The target is a VapC family toxin from a type II toxin-antitoxin system of an unclassified Lacihabitans, possibly one domain of the full protein. Its site is a mostly helical surface with adjoining loops, and the binder is a nanobody, numbered sequentially along its chain.

Target sequence: MTYLIDTHALIWFFNDPLRLSEVAYNLIENRNTPCSISKTSLFEIAIKSNIGKLNFNLSIEKIENTLIILGINVLQLESKYLDYLIKLPQFSDHKDPFDRLIISTAAVDNLKIITKDEKFNLYQNIVETVW

Starting nanobody: QVQLQESGGGLVQAGGSLRLSCAASGYTYVPNIMGWYRQAPGKEREFVAAIRVYGSTDYADSVKGRFTISRDNAKNTVYLQMNSLKPEDTAVYYCAAFSIALGGSIYWGQGTQVTVSS

Computed backbone of the complex, before any changes:
Amino acid sequence: MTYLIDTHALIWFFNDPLRLSEVAYNLIENRNTPCSISKTSLFEIAIKSNIGKLNFNLSIEKIENTLIILGINVLQLESKYLDYLIKLPQFSDHKDPFDRLIISTAAVDNLKIITKDEKFNLYQNIVETVW
Amino acid sequence: QVQLQESGGGLVQAGGSLRLSCAASGYTYVPNIMGWYRQAPGKEREFVAAIRVYGSTDYADSVKGRFTISRDNAKNTVYLQMNSLKPEDTAVYYCAAFSIALGGSIYWGQGTQVTVSS
Repeated sequence: MTYLIDTHALIWFFNDPLRLSEVAYNLIENRNTPCSISKTSLFEIAIKSNIGKLNFNLSIEKIENTLIILGINVLQLESKYLDYLIKLPQFSDHKDPFDRLIISTAAVDNLKIITKDEKFNLYQNIVETVW
Repeated sequence: QVQLQESGGGLVQAGGSLRLSCAASGYTYVPNIMGWYRQAPGKEREFVAAIRVYGSTDYADSVKGRFTISRDNAKNTVYLQMNSLKPEDTAVYYCAAFSIALGGSIYWGQGTQVTVSS
């Protein structure tokens, strides 16, 4: 099973690992677990840092280098993920474009999402989640 | 400015026990791995024990069954309970912390002397 780490889980893995569940932390930390992040999560981190909503001690480049060391793959933003996003069902109570692109990426690549966000349950017929 | 502060070293007779402590300070992030290494005179620094944030552990074969590592994540402190000590355990013991928040670097304490007399 291959996993996709959502943005908040990625931030917590770096800055506050005790906010992850033990299951989520052990999946991400284990080099034998096939884990990825989306470049979309790095984009979201950059925006939040710029507007002062996130205080990340590392540059985006250093985050990527650390992920390489940890054996975590960084998925690029590809047209197939955007094409799926066009068709992704819309819900009035979930509009976050970063989350929806993460869900689309997981659907296309058949990835299980590591996330605490209960709003991902709106998409339970499309993607599986773990926490 | 991560700082590791070791304590609990000293002189003990063979068969005795010591408890080492090491606190990580100067940064708010929880280290992903904390552990202990040791270096005897004229030898290379060698791994002793490590513990991950959720408590999984790893030990060198030479200490397995005699040493126990534990951690207190609220205090960013790691402990090494050393039982059934042998003269071969005589070394400077170094605390180590690995922190992803600092880019995956290992940080070292200054070391504490453990001397086991026969």

Nothing here is measured: all structures and binding effects come from computer prediction. Each mutant changes the nanobody and is compared with the reference, the best design so far.

The first mutant changes arginine 52 to tyrosine and tyrosine 54 to histidine, both in CDR2. Arg52 forms a salt bridge with target Glu29, while Tyr54 hydrogen-bonds to the target's Leu20 backbone and lies against Ser21, Glu22 and Tyr25. Is the pair favourable for binding? It is predicted to be strongly unfavourable. No reliable pose emerges, and neither mutation can be blamed alone.

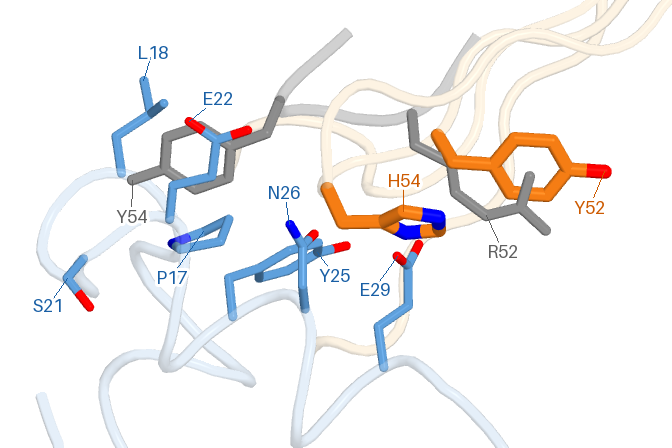
Arginine 52 to tyrosine and tyrosine 54 to histidine, laid onto the reference pose near target Glu22, Tyr25 and Glu29, with old side chains gray, new ones orange and target residues blue. Dashes in these pictures mark polar contacts in a single prediction; the text follows the consensus of the predictions, so the two can differ.

In CDR1, Tyr27 touches and hydrogen-bonds to target Asn57, and Asn32 hydrogen-bonds to target Tyr25. How would you rate tyrosine 27 to glutamine with asparagine 32 to aspartate? Very negative for predicted affinity. The binder's placement becomes uncertain; either the lost ring or the added charge could be responsible.

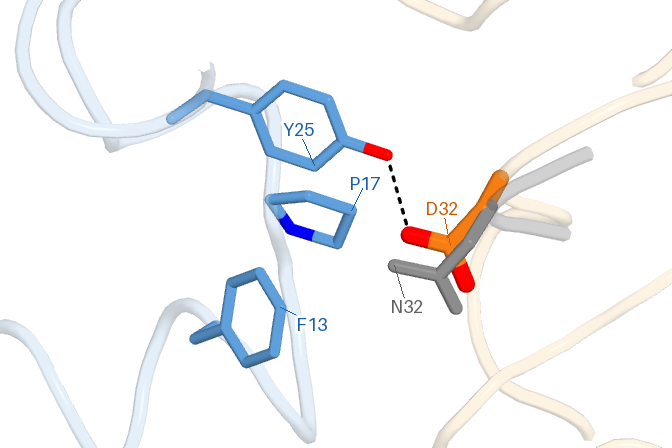
Asparagine 32 to aspartate, with target Phe13, Pro17 and Tyr25.

Is the effect of arginine 52 to lysine, at the salt bridge to target Glu29, positive, negative or null? Negative, by prediction, and without a trustworthy pose. Lysine keeps the charge, so charge alone seems insufficient here.

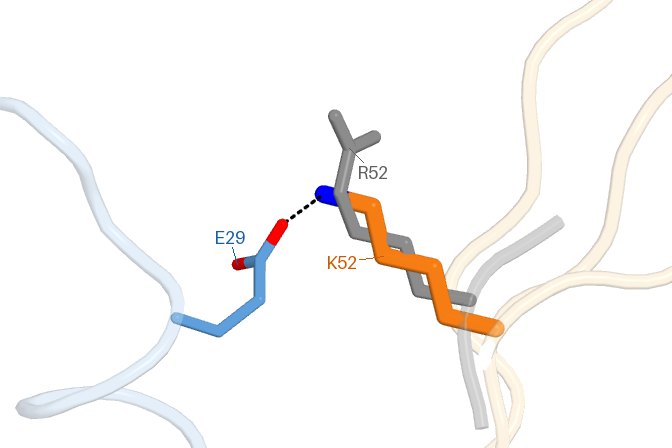
Arginine 52 to lysine, with target Glu29.

Gly103 in CDR3 only grazes target Leu58, Lys62 and Thr66. How does glycine 103 to tyrosine alter the interaction? The modelled interaction is diminished. No dependable pose results, perhaps because the ring has no room.

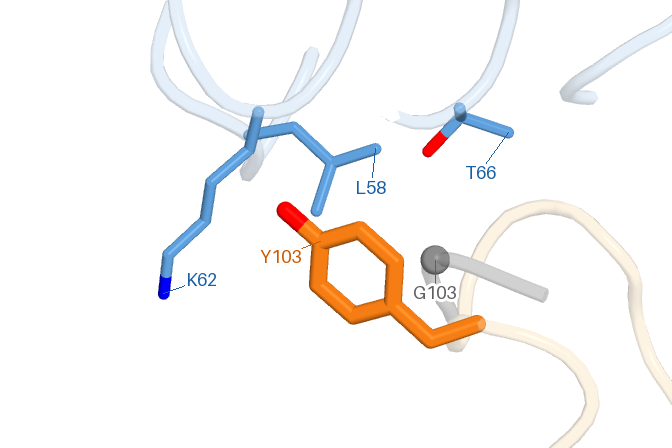
Glycine 103 to tyrosine, with target Leu58, Lys62 and Thr66.

Is glycine 103 to aspartate, beside the same target residues, favourable or unfavourable? The prediction is strongly unfavourable. An acid might pair with target Lys62, but no credible pose appears to support that.

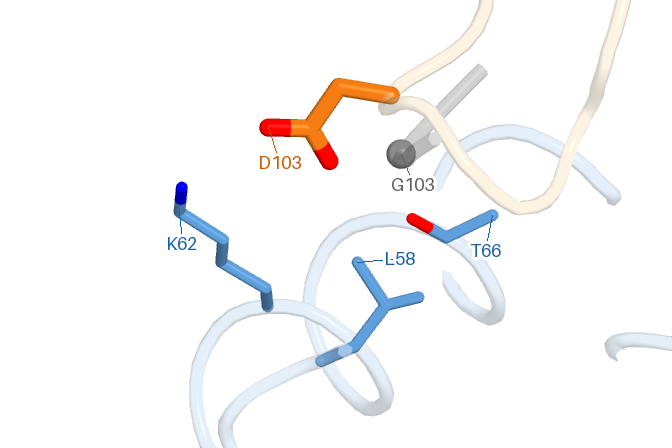
Glycine 103 to aspartate, with target Leu58, Lys62 and Thr66.

How would you rate tyrosine 54 to phenylalanine, which removes the hydroxyl that can bond to the target's Leu20 backbone? Positive for affinity, most likely, and this mutant becomes the reference. The hydrogen bond goes, but the ring keeps target Ser21, Glu22 and Tyr25 and adds Leu18. Nonpolar packing apparently matters more here than the bond.

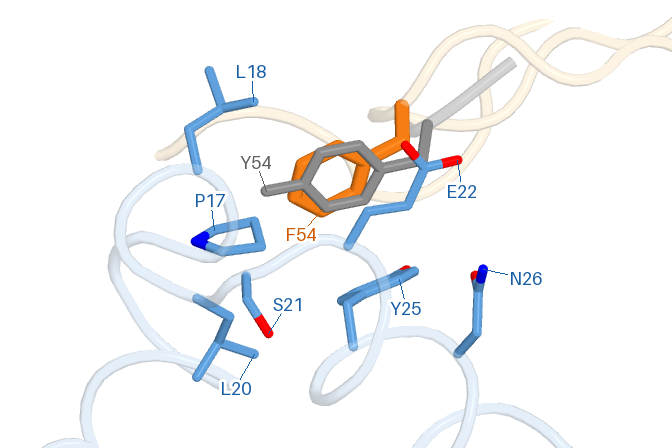
Tyrosine 54 to phenylalanine, with target Leu18, Leu20, Ser21, Glu22 and Tyr25.

Phe54 now rests against those four target residues. Is the effect of phenylalanine 54 to tryptophan positive, negative or null? The computed effect is strongly negative. The pose is no longer reliable, which suggests that the double ring is too large.

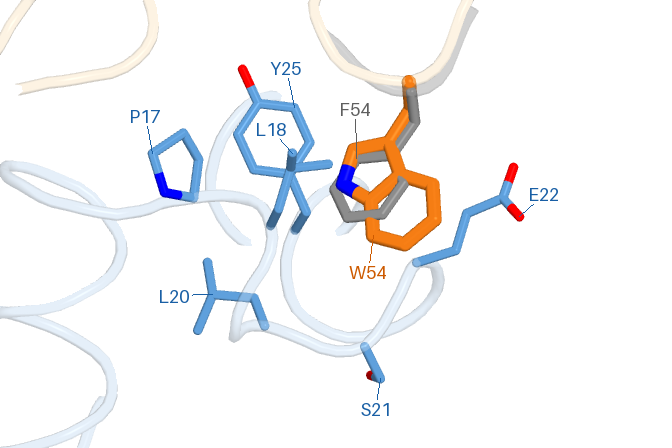
Phenylalanine 54 to tryptophan, with target Leu18, Ser21, Glu22 and Tyr25.

How does glycine 103 to glutamate alter the interaction, where glycine skims target Leu58, Lys62 and Thr66? It is predicted to diminish it greatly. The longer acid yields no convincing pose either, so extra reach does not seem to help.

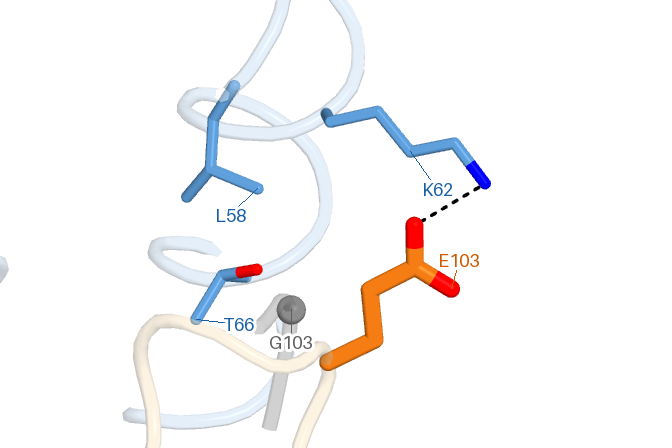
Glycine 103 to glutamate, with target Leu58, Lys62 and Thr66.

Is glycine 103 to threonine, a small neutral residue at that same light contact, favourable or unfavourable? Strongly unfavourable in the prediction, again with an unresolved pose. Since aromatic, acidic and small polar replacements all lose, the loop probably needs glycine's lack of bulk or its backbone freedom.

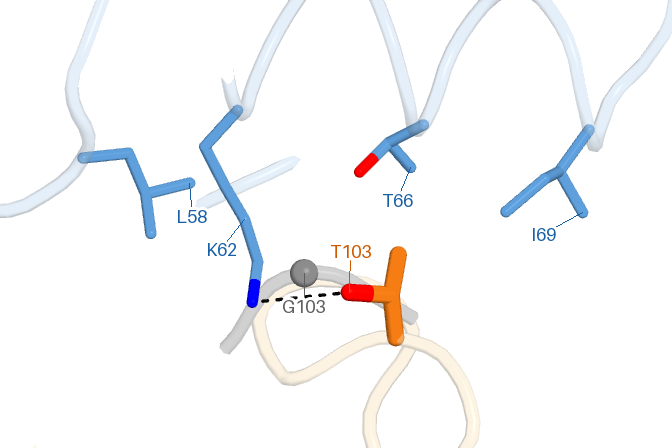
Glycine 103 to threonine, with target Leu58, Lys62, Thr66 and Ile69.

Ile100 in CDR3 sits on a hydrophobic patch of target Phe13, Phe14 and Leu70. How would you rate isoleucine 100 to methionine? Negative for expected affinity. Methionine keeps all three partners and adds target Thr66, so the contacts do not explain the loss. A long, flexible chain may cost more to hold in place.

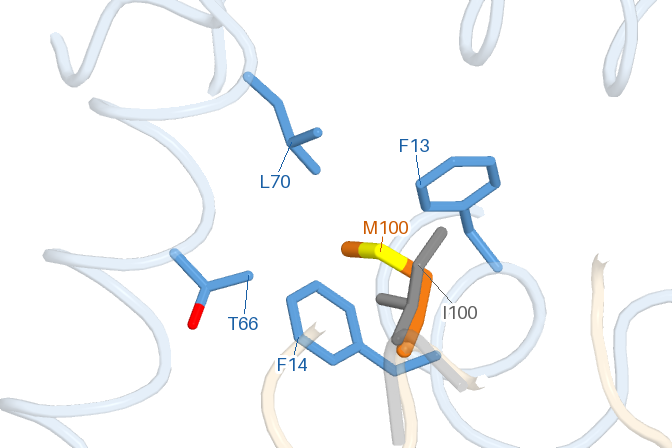
Isoleucine 100 to methionine, with target Phe13, Phe14, Thr66 and Leu70.

Arg52 touches and pairs with target Glu29, and Ile100 covers the hydrophobic patch. What is the effect of arginine 52 to asparagine with isoleucine 100 to valine? Positive, the model predicts, and both mutations enter the reference. Asn52 hydrogen-bonds to target Asn26 and Glu29 and contacts Tyr25 and Glu29. Val100 keeps the patch, and the binder's Phe98 gains target Leu70. Shorter side chains may allow a closer fit, though this mutant cannot divide the credit.

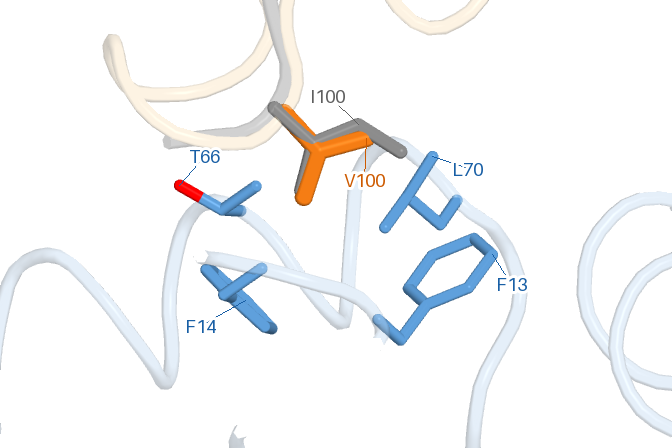
Isoleucine 100 to valine, with target Phe13, Phe14, Thr66 and Leu70.

The binder's Tyr29 in CDR1 leans on target Asn15. How does tyrosine 29 to valine alter the interaction? The predicted interaction is enhanced, giving a new reference. Valine keeps Asn15 and adds target Pro17, which the binder's Val53 stops touching. A compact nonpolar group plausibly fits better beside the proline ring.

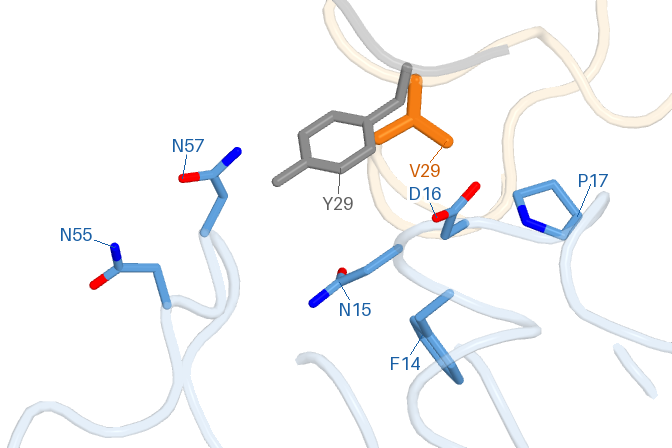
Tyrosine 29 to valine, with target Phe14, Asn15, Asp16 and Pro17.

In CDR3, Val100 contacts target Phe13, Phe14 and Leu70, while Leu102 just brushes target Leu58. Is valine 100 to leucine with leucine 102 to proline favourable? It is computed to be strongly unfavourable, with no settled pose. Leucine may crowd the patch or proline may distort the loop; the two cannot be separated.

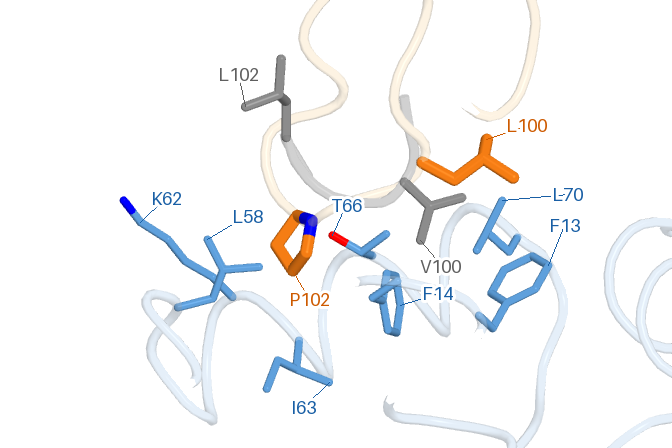
Valine 100 to leucine and leucine 102 to proline, with target Phe13, Phe14, Leu58 and Leu70.

Asn52 lies against target Tyr25 and hydrogen-bonds to Asn26 and Glu29. How would you rate asparagine 52 to arginine? Very negative for predicted affinity. The salt bridge to Glu29 returns, but the links to Tyr25 and Asn26 disappear. The binder's Ile33 also loses target Glu29, although its Val30 gains target Leu18. This single reversal supports asparagine's own contribution, probably because a short amide engages several neighbours on the helix.

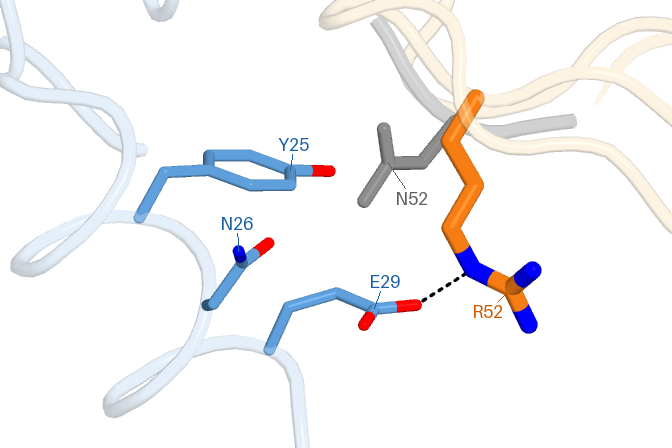
Asparagine 52 to arginine, with target Tyr25, Asn26 and Glu29.

Is the effect of valine 100 to alanine, on the target's Phe13, Phe14 and Leu70, positive, negative or null? Roughly null in the prediction, so valine stays. Alanine keeps both phenylalanines and loses Leu70, suggesting that this last contact is dispensable.

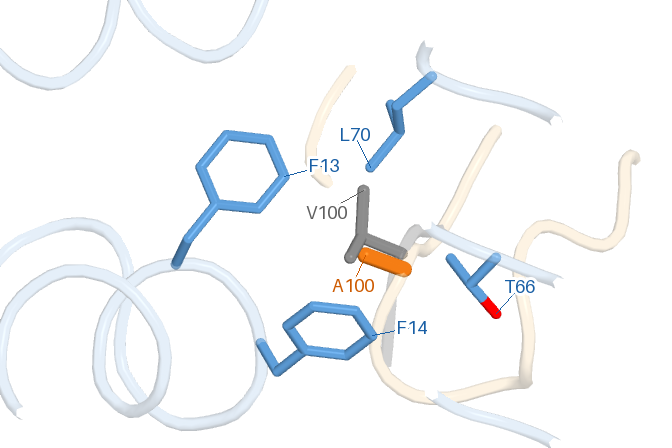
Valine 100 to alanine, with target Phe13, Phe14, Thr66 and Leu70.

Ile33 in CDR1 packs against target Glu29, and Val100 against the hydrophobic patch. How does isoleucine 33 to asparagine with valine 100 to isoleucine alter the interaction? The modelled interaction is diminished. Asn33 trades packing for a hydrogen bond to Glu29, while Ile100 keeps valine's partners. The lost packing or the extra bulk could each be the cause.

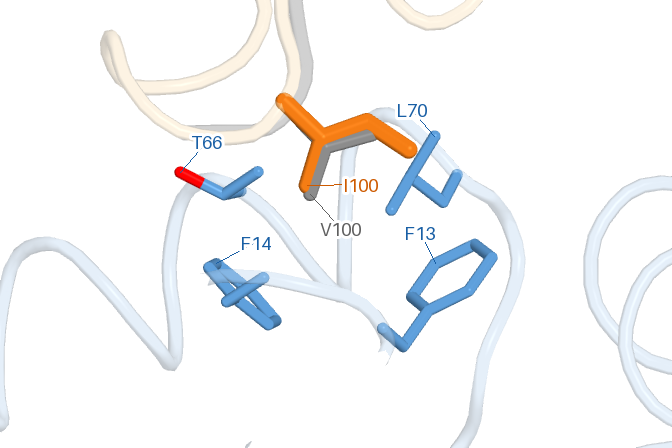
Valine 100 to isoleucine, with target Phe13, Phe14, Thr66 and Leu70.

The best design therefore carries tyrosine 29 to valine, arginine 52 to asparagine, tyrosine 54 to phenylalanine and isoleucine 100 to valine. It is predicted to bind far better than the starting nanobody, with a confidently modelled interface.

Final nanobody: QVQLQESGGGLVQAGGSLRLSCAASGYTVVPNIMGWYRQAPGKEREFVAAINVFGSTDYADSVKGRFTISRDNAKNTVYLQMNSLKPEDTAVYYCAAFSVALGGSIYWGQGTQVTVSS

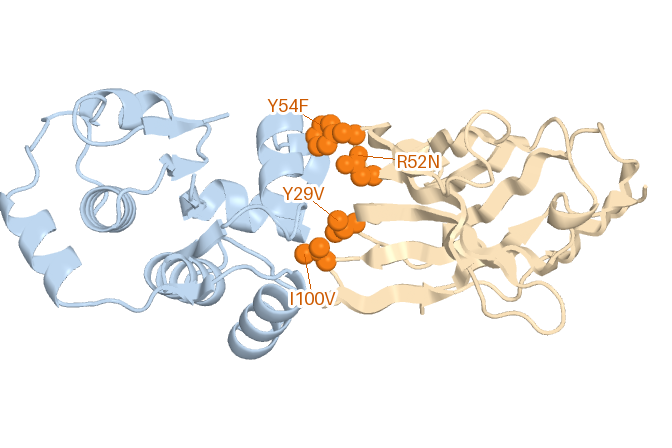
The final complex, with the target pale blue, the binder pale orange and side chains that differ from the start as orange spheres.

Against this target, the predictions favor compact, closely fitting side chains. In CDR2 they prefer a short amide at 52 for target Tyr25, Asn26 and Glu29, and phenylalanine at 54 against target Leu18, Ser21, Glu22 and Tyr25. In CDR1 they prefer valine at 29 beside target Asn15 and Pro17. In CDR3 they favor a small nonpolar residue at 100, valine or alanine, on target Phe13 and Phe14, and glycine at 103, whose backbone hydrogen-bonds to target Thr66 in the final model.

The binder's Val30, Asn32, Ile33, Val53 and Phe98 complete the interface, though none is tested alone. The predictions argue against long basic residues at 52, tryptophan at 54, methionine at 100 and every side chain tried at 103.